Mutations in a minibinder against a SpoVT-AbrB domain protein

An exposed β-strand edge beside a helix poses a mixed chemical problem: a binder must satisfy backbone hydrogen bonds, cover nonpolar side chains and accommodate the charges among them. The site considered here presented such a surface on a SpoVT-AbrB domain-containing protein from Thermoprotei. All structures and binding effects described below were computed, and none was measured in a laboratory.

Target sequence: MSLSFVGRVDFKGRITIPLPIRDLLGIYEGATVMIYADLDERSIKIKPVQPMGVLTKISRECGERSCIGELIARLEKLEGFKDLVEIRCTRNLKGYKCYAIALISQQYIEKLKSGEGYTIEILK

Starting binder, 66 residues: MFFDEDDGDAEVYLDDDGFIVVKPDGRPFTLYFDAESFPNEEDREEIRDIVDQAAELYDRARRRRR

Folding the sequences together gives this model.
């Protein structure tokens, strides 16, 4: 079964997901979604973040740009790392204030506890 | 089958909140850099290097986990 609606992309590249689609897929206000390009079909896929993992915000202040790569490498090496969602950085006088949002399996979350320069925040 | 090299190609734009948004080709993640914190060309080169590092690590992680 498929639903179809007509939408309009605005001047900032935004589009409203029709309410009936949001209800059927369980995409509610404040929900985090992953957005993919499907180049073969020339389409955009929007998927809710899977509940089998825990959205986690891992933050660090970094003195050097290699620190950001080290943050990602730490996530990559964990058996619980499932997906990268975003990285956000602001530069300051000391270097960078950065965080990564990643999907991590719940059983491994305790290995990422705050400390050693990282701050761990579990998101809903 | 497409081979994905270390590419410098990415979608880059400034959003309404003042962030430089970088979407590396063929990857599902996005990087955001506060434009006021990265105002000059030297800062923009640092962003490019960071983006390349993130893409490389993601690509290695994906290949390892498949």
């Amino acid at each position: 079964m498929s639903l179809s609606f007509v939408g309009r992309v605005d001047f900032k590249g935004r589009i409203t997901i029709p309410l009936p689609i949001r209800d059927l897929l369980g995409i509610y206000e404040g929900a985090t979604v992953m957005i993919y390009a499907d180049l073969d079909e020339r389409s955009i896929k929007i998927k809710p973040v899977q509940p089998m993992g825990v959205l986690t915000k891992i933050s660090r202040e970094c003195g050097e740009r290699s620190c950001i790569g080290e943050l990602i490498a730490r996530l990559e090496k964990l058996e619980g790392f499932k997906d990268l969602v975003e990285i956000r950085c602001t530069r300051n006088l000391k270097g960078y204030k950065c965080y990564a949002i990643a999907l991590i399996s719940q059983q491994y979350i305790e290995k990422l506890k705050s400390g050693e320069g990282y701050t761990i925040e579990i998101l809903k | 089958m497409f081979f994905d090299e270390d590419d410098g190609d990415a979608e880059v734009y400034l959003d309404d909140d003042g962030f430089i948004v970088v979407k590396p080709d063929g990857r599902p993640f996005t990087l955001y850099f506060d434009a006021e914190s990265f105002p000059n060309e030297e800062d923009r080169e640092e962003i490019r290097d960071i983006v390349d590092q993130a893409a490389e690590l993601y690509d290695r992680a994906r290949r390892r986990r498949r």

In the starting model, the binder's fourth strand paired with the target's strand at I87 and C89. The binder's helix lay against the target's I68, I72 and A73 and formed salt bridges with the target's R65 and R91. In each round, a script mutated the baseline, meaning the best design so far, and the variant was compared with it. All mutated positions belong to the binder.

Round 1. With D to F at position 16 and D to V at position 43, the binder was predicted to bind more weakly. Loop residue D16 had made no lasting target contact, whereas D43, in the helix, had formed a salt bridge with the target's R91. Valine cannot pair with a charge, which may explain the loss, but the variant could not be placed reliably and the mutations were not separated. Neither was kept.

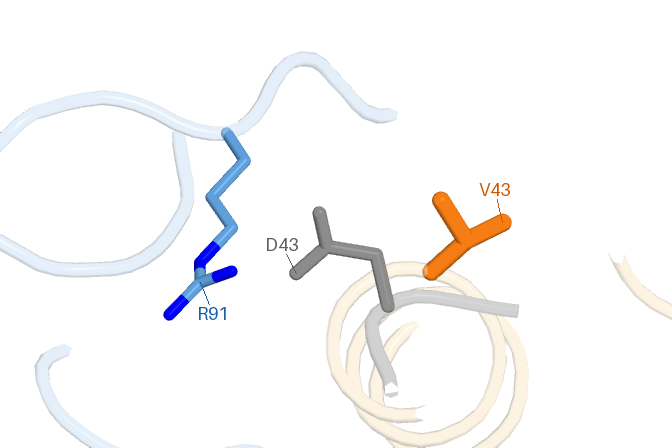
D to V at position 43 near the target's R91, overlaid on the baseline pose, with the old side chain gray, the new one orange and target residues blue. In every panel, a dashed line is a polar contact in that particular model; a bond that most other predictions lack is treated as absent in the text.

Round 2. Changing D to N at position 16 and L to I at position 31 left predicted binding about the same. Loop position 16 still had no consistent partner, and isoleucine in the fourth strand covered the target's I87 as leucine had, suggesting that either nonpolar shape sufficed. The binder's F33 and F38 lost some contacts along the target's C89 to R91 without evident cost. The baseline stood.

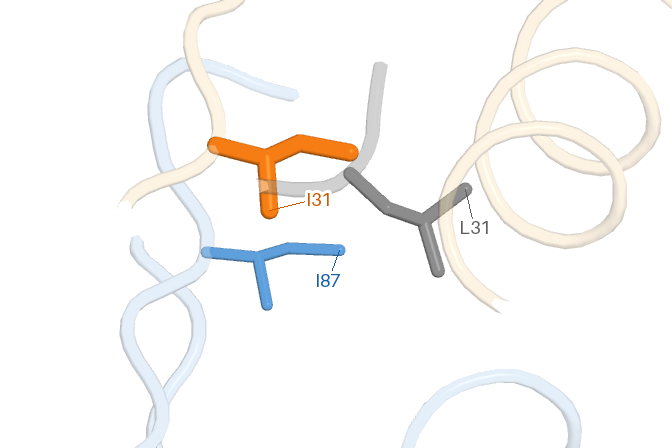
L to I at position 31, beside the target's I87.

Round 3. The combination of F to K at position 29 and Y to V at position 32 was expected to give a weaker binder. Loop residue F29 had covered the target's L84 and V85, while Y32 had lain against the target's E86 and R88 and hydrogen-bonded through its backbone to I87 and C89. No dependable pose emerged. A charge on a nonpolar patch and the loss of a broad ring were both plausible causes, and the pair was discarded.

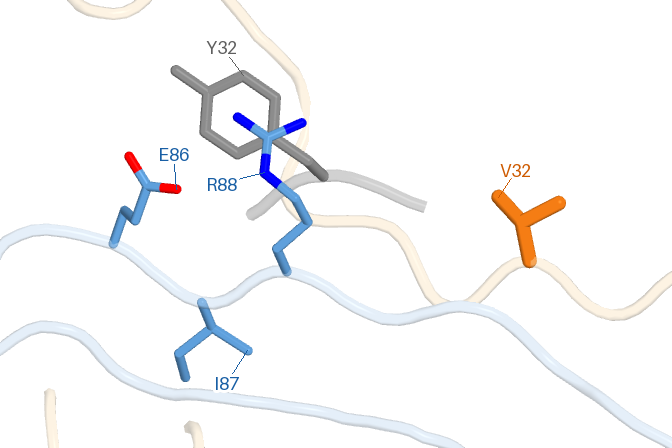
Y to V at position 32, overlaid on the baseline pose, with the target's E86, I87 and R88.

Round 4. R to G at position 60, together with R to S at position 64, had little effect on predicted binding. Both helix arginines had only grazed the target's E76, and their replacements made no persistent contact, so they probably contributed little. Elsewhere, the binder's R62 gained contacts with the target's D23 and Y28, while its F38 and E46 lost some of theirs. The baseline was unchanged.

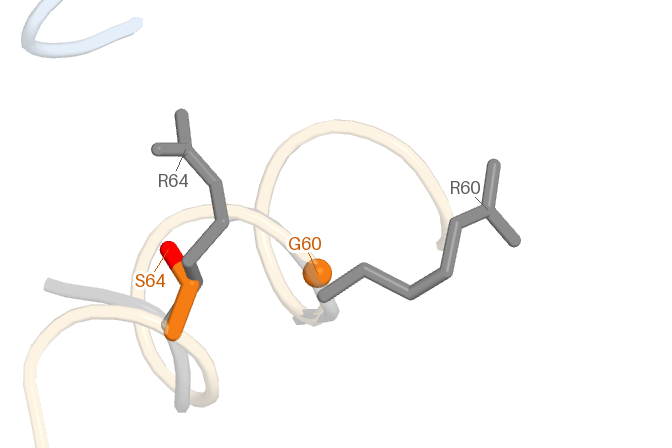
R to G at position 60 and R to S at position 64, with the old binder overlaid on the new pose and no target residue close enough to draw.

Round 5. Mutating F to Y at position 33 and S to R at position 37 was predicted to diminish binding. Strand residue F33 had touched the target's C89, and loop residue S37 had sat against the target's T90 and R91, hydrogen-bonding to the latter's backbone. The variant's placement was uncertain. Arginine may have been crowded or repelled beside R91, or the added hydroxyl may have suited the nonpolar contact poorly. Both mutations were dropped.

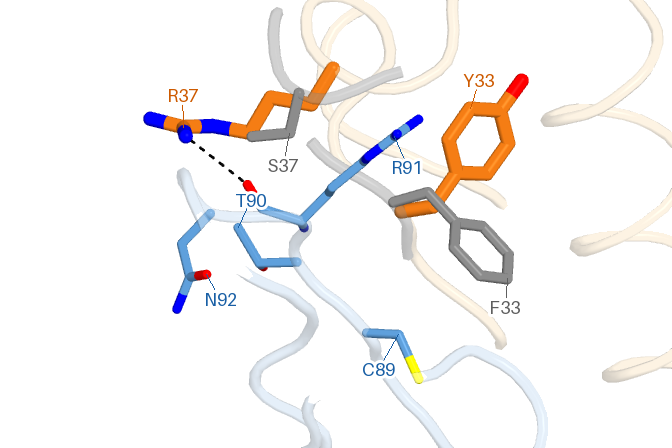
F to Y at position 33 and S to R at position 37, with the target's C89, T90, R91 and N92.

Round 6. A variant carrying F to W at position 38 and Q to R at position 53 was predicted to bind more tightly. Loop residue F38 had contacted the target's C89, T90, R91 and Y96; in a shifted pose, tryptophan lay against the target's R65, a favorable type of partner for a large aromatic ring. Helix residue Q53 had merely brushed the target's G69, whereas arginine ran along I72 and formed a salt bridge with E76. The binder's S37 and D43 now engaged the target's R65, and the binder's own R65 paired with the target's D83, although contacts with C89 and T90 thinned. This round could not divide the credit, and both mutations entered the baseline.

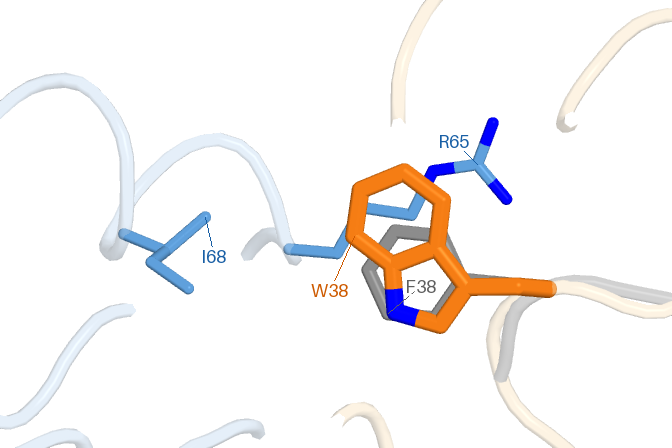
F to W at position 38 near the target's R65 and I68, with the old binder overlaid on the new pose.

Round 7. On its own, S to A at position 37 was predicted to boost binding greatly. This loop residue kept its backbone hydrogen bond to the target's R65 and its contact with Y96, and now also touched R91. The binder's F19 and D34 gained contact with the target's T90, and D34 with R91 as well. Removing the hydroxyl probably let the loop settle closer without burying a polar group. The mutation was carried forward.

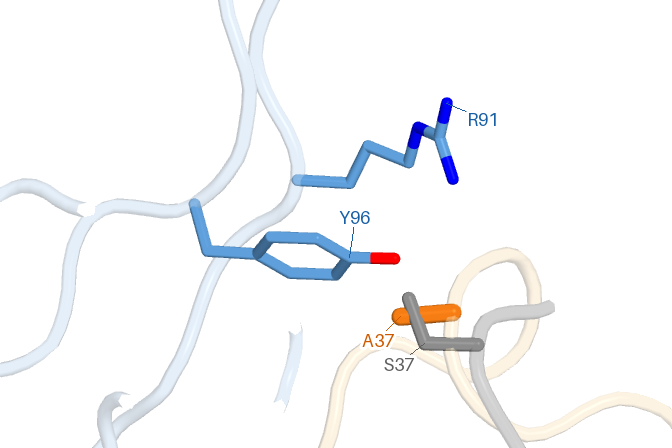
S to A at position 37, beside the target's R91 and Y96.

Round 8. Replacing D with V at position 34 and E with Q at position 46 gave what was expected to be a much weaker binder. Strand residue D34 had paired with the backbone of the target's C89, touched T90 and R91, and hydrogen-bonded to the R91 backbone. Helix residue E46 had by then formed a salt bridge with the target's R65. The variant had no trustworthy pose, and losing either carboxylate could have been responsible. It was set aside.

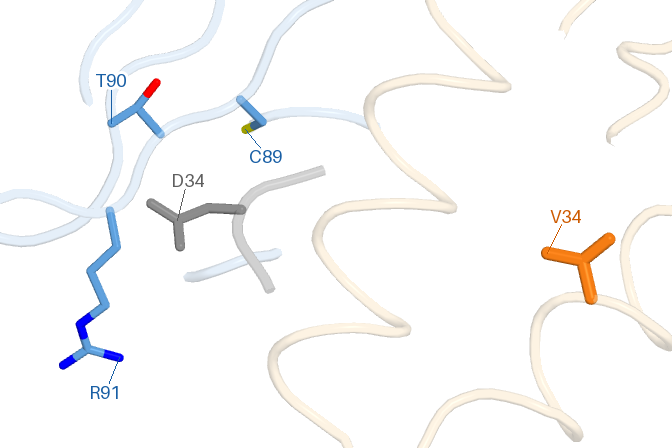
D to V at position 34, overlaid on the baseline pose, with the target's C89, T90 and R91.

Round 9. Reverting R to Q at position 53 was predicted to weaken binding. Glutamine still touched the target's I72 and hydrogen-bonded to the backbone of G69, but the salt bridge to E76 was gone. The binder's R60 paired with E76 instead, evidently without making up the difference. This single mutation supported a contribution from R53, probably because it combined nonpolar contact with a well-placed charge. Arginine stayed.

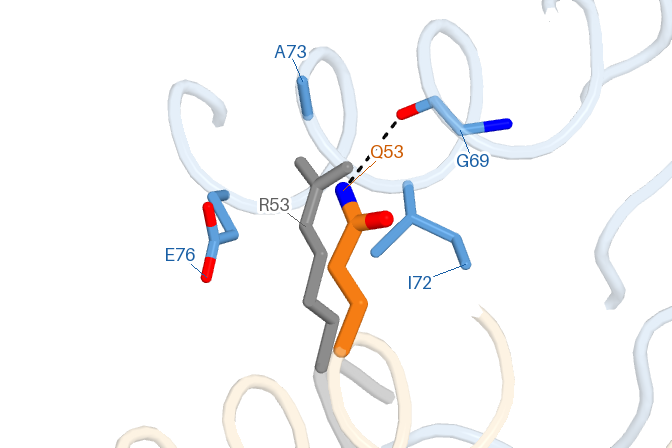
R to Q at position 53, with the target's G69, I72, A73 and E76.

Round 10. The binder with Y to F at position 32 and A to K at position 61 was predicted to bind more weakly. Phenylalanine preserved the strand pairing and the contacts with the target's E86 and R88. Late in the helix, A61 had fitted against the target's F81 and K82, but lysine touched only F81. That change pointed to position 61, although a cost from the missing tyrosine hydroxyl could not be excluded. Neither mutation was retained.

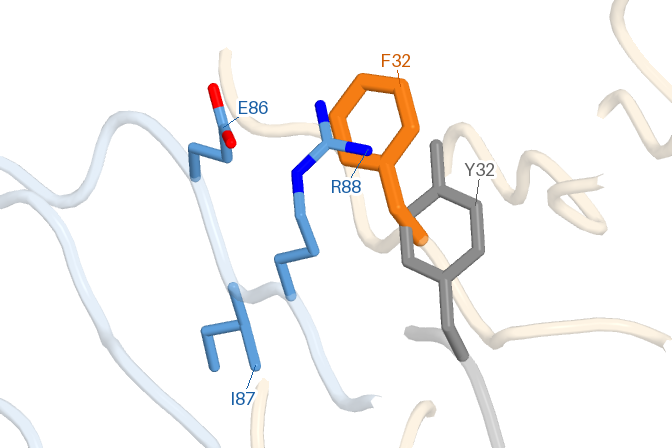
Y to F at position 32, with the target's E86, I87 and R88.

Round 11. R to W at position 62 produced no appreciable change in predicted binding. Neither side chain at this helix position held a consistent target contact, so the large ring apparently found nothing useful to cover. The baseline remained in place.

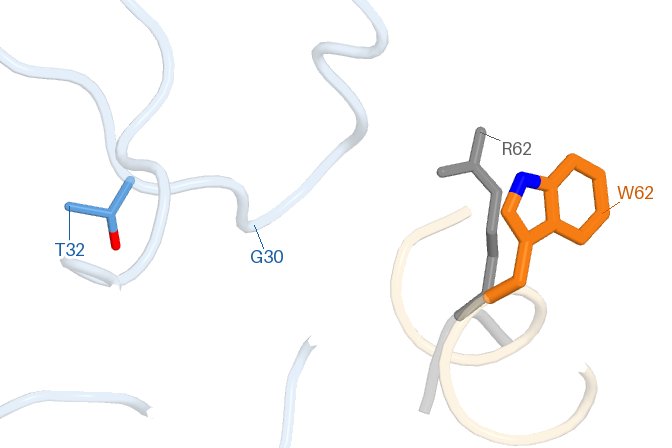
R to W at position 62, with the target's G30 and T32.

Round 12. Substituting A with H at position 61 was expected to make a weaker binder. Like lysine, histidine retained contact with the target's F81 and lost the contact that alanine had made with K82. The agreement suggested that a small side chain let this end of the helix approach the target more closely. Alanine was kept.

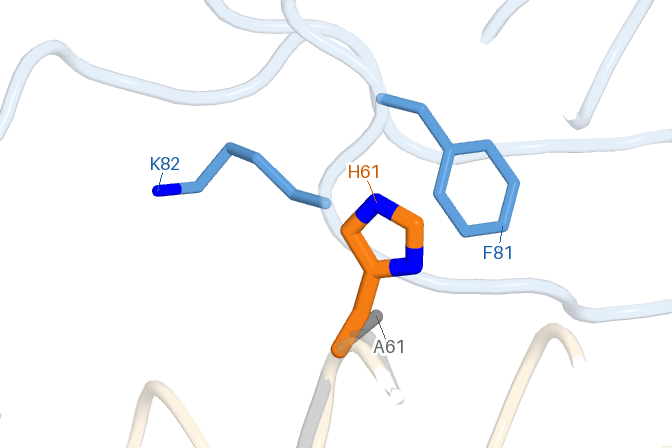
A to H at position 61 near the target's F81 and K82, with the old binder overlaid on the new pose.

Round 13. Together, E to Q at position 46 and R to N at position 53 were predicted to diminish binding sharply. The new helix residues still touched the target's R65 and I72, respectively, but the salt bridges to R65 and E76 disappeared, as did the contact between the binder's F33 and the target's I68. Neutral amides apparently could not stand in for the charges. The variant was rejected; mutation of E46, although damaging in both its pairings, was never tested alone.

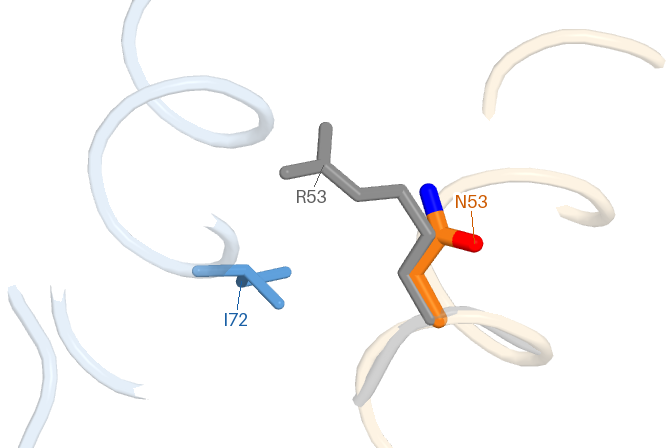
R to N at position 53 near the target's I72, with the old binder overlaid on the new pose.

Round 14. After mutation of D to W at position 34, the design was predicted to bind more weakly. Strand pairing with the target's C89 and contact with R91 survived, but contact with T90 and the hydrogen bond to the R91 backbone did not. The binder's W38 also lost touch with C89. As with valine, the result suggested that this strand end favored a compact hydrogen-bond acceptor. Aspartate remained.

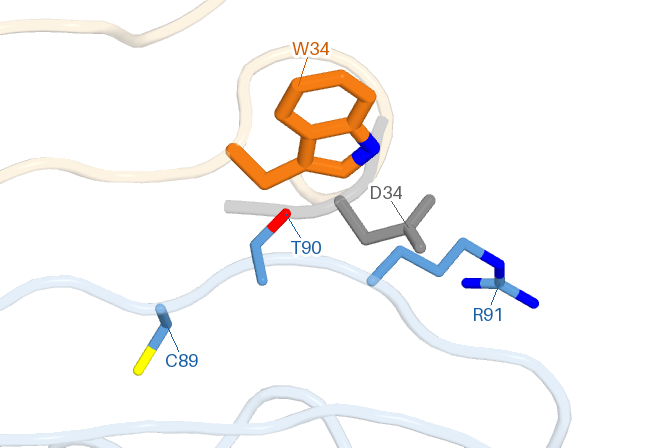
D to W at position 34, with the target's C89, T90 and R91.

Round 15. Introducing F to Y at position 19 and L to V at position 31 was expected to yield a stronger binder. In the third strand, tyrosine kept the ring's contacts with the target's R88 and T90 and added a hydrogen bond to T90. Valine covered the target's I87 as leucine had. The new hydrogen bond was the more visible explanation, but neither mutation was isolated. Both joined the baseline.

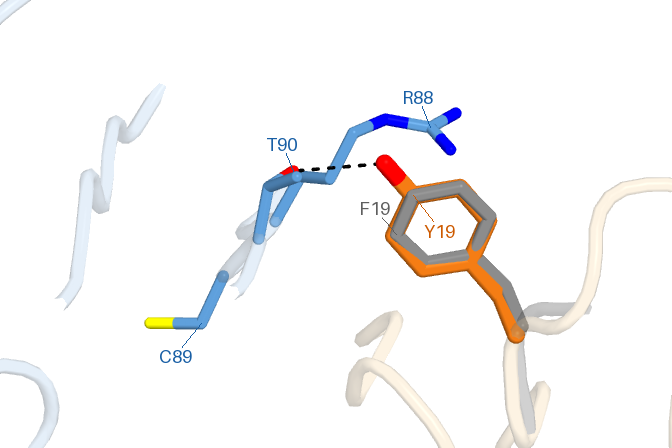
F to Y at position 19, with the target's R88, C89 and T90.

Round 16. With D to S at position 43 and I to P at position 50, the binder was predicted to bind far more weakly. Serine scarcely reached the target's R65, with which aspartate had formed a salt bridge. Proline still touched the target's I68, as isoleucine had, but the pose shifted and the binder's W38 lost that partner. Proline lacks the backbone NH that a helix needs, so distortion may have compounded the lost charge. The pair was discarded.

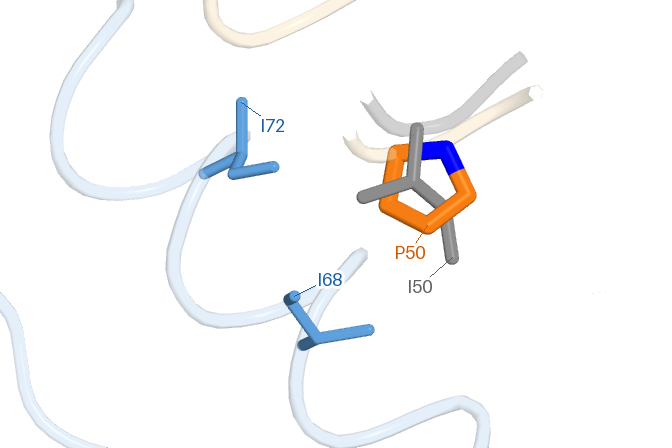
I to P at position 50, with the target's I68 and I72.

Round 17. P to D at position 39 was predicted to reduce binding. Proline in this loop had lightly touched the target's R65, and aspartate made no stable contact despite its complementary charge. The binder's Y19 lost its contact with the target's R88 and its hydrogen bond to T90, while the binder's F33 moved from I68 to R65 and C89. Proline may have held the loop in shape, although the contacts did not establish this. The mutation was not kept.

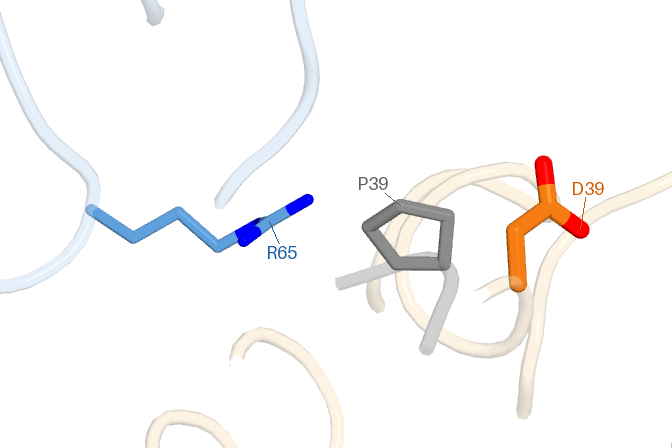
P to D at position 39, near the target's R65.

The best design was the baseline from round 15, which carried Y19, V31, A37, W38 and R53. It had a confidently modelled interface and was predicted to bind far more tightly than the starting binder.

Final binder: MFFDEDDGDAEVYLDDDGYIVVKPDGRPFTVYFDAEAWPNEEDREEIRDIVDRAAELYDRARRRRR

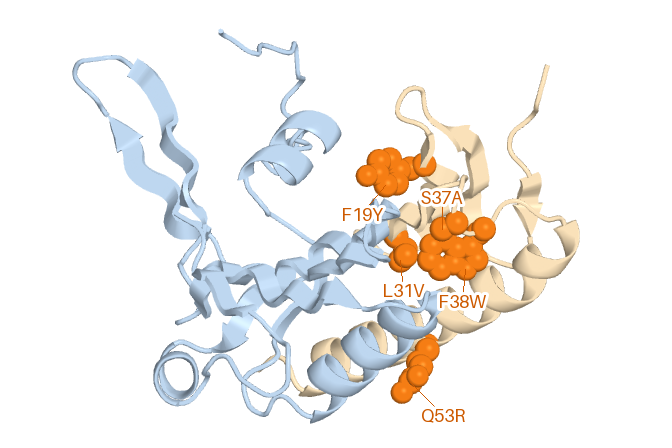
The final complex, with the target pale blue, the binder pale orange and side chains that differ from the start as orange spheres.

Overall, the predictions favored a binder strand, positions 30 to 34, paired with the target's V85, I87 and C89. Around it, the preferred binder had an aromatic ring at 29 over the target's L84 and V85, an aliphatic residue at 31 on I87, tyrosine at 32 across E86 and R88, aspartate at 34 beside R91, and tyrosine at 19 reaching T90. Against the target's helix, it placed W38 on R65 and I68, F33 and I50 on I68, acidic residues at 43 and 46 around R65, and arginine at 53 across I72 to E76. Alanine was favored at binder positions 37 and 61, and proline at 39.

The predictions disfavored neutralizing those charge pairs, enlarging the alanines, putting nonpolar side chains at 34 or introducing proline mid-helix, although several of these inferences rested on paired mutations. The changes tried at peripheral binder positions 60, 62 and 64 offered no predicted gain.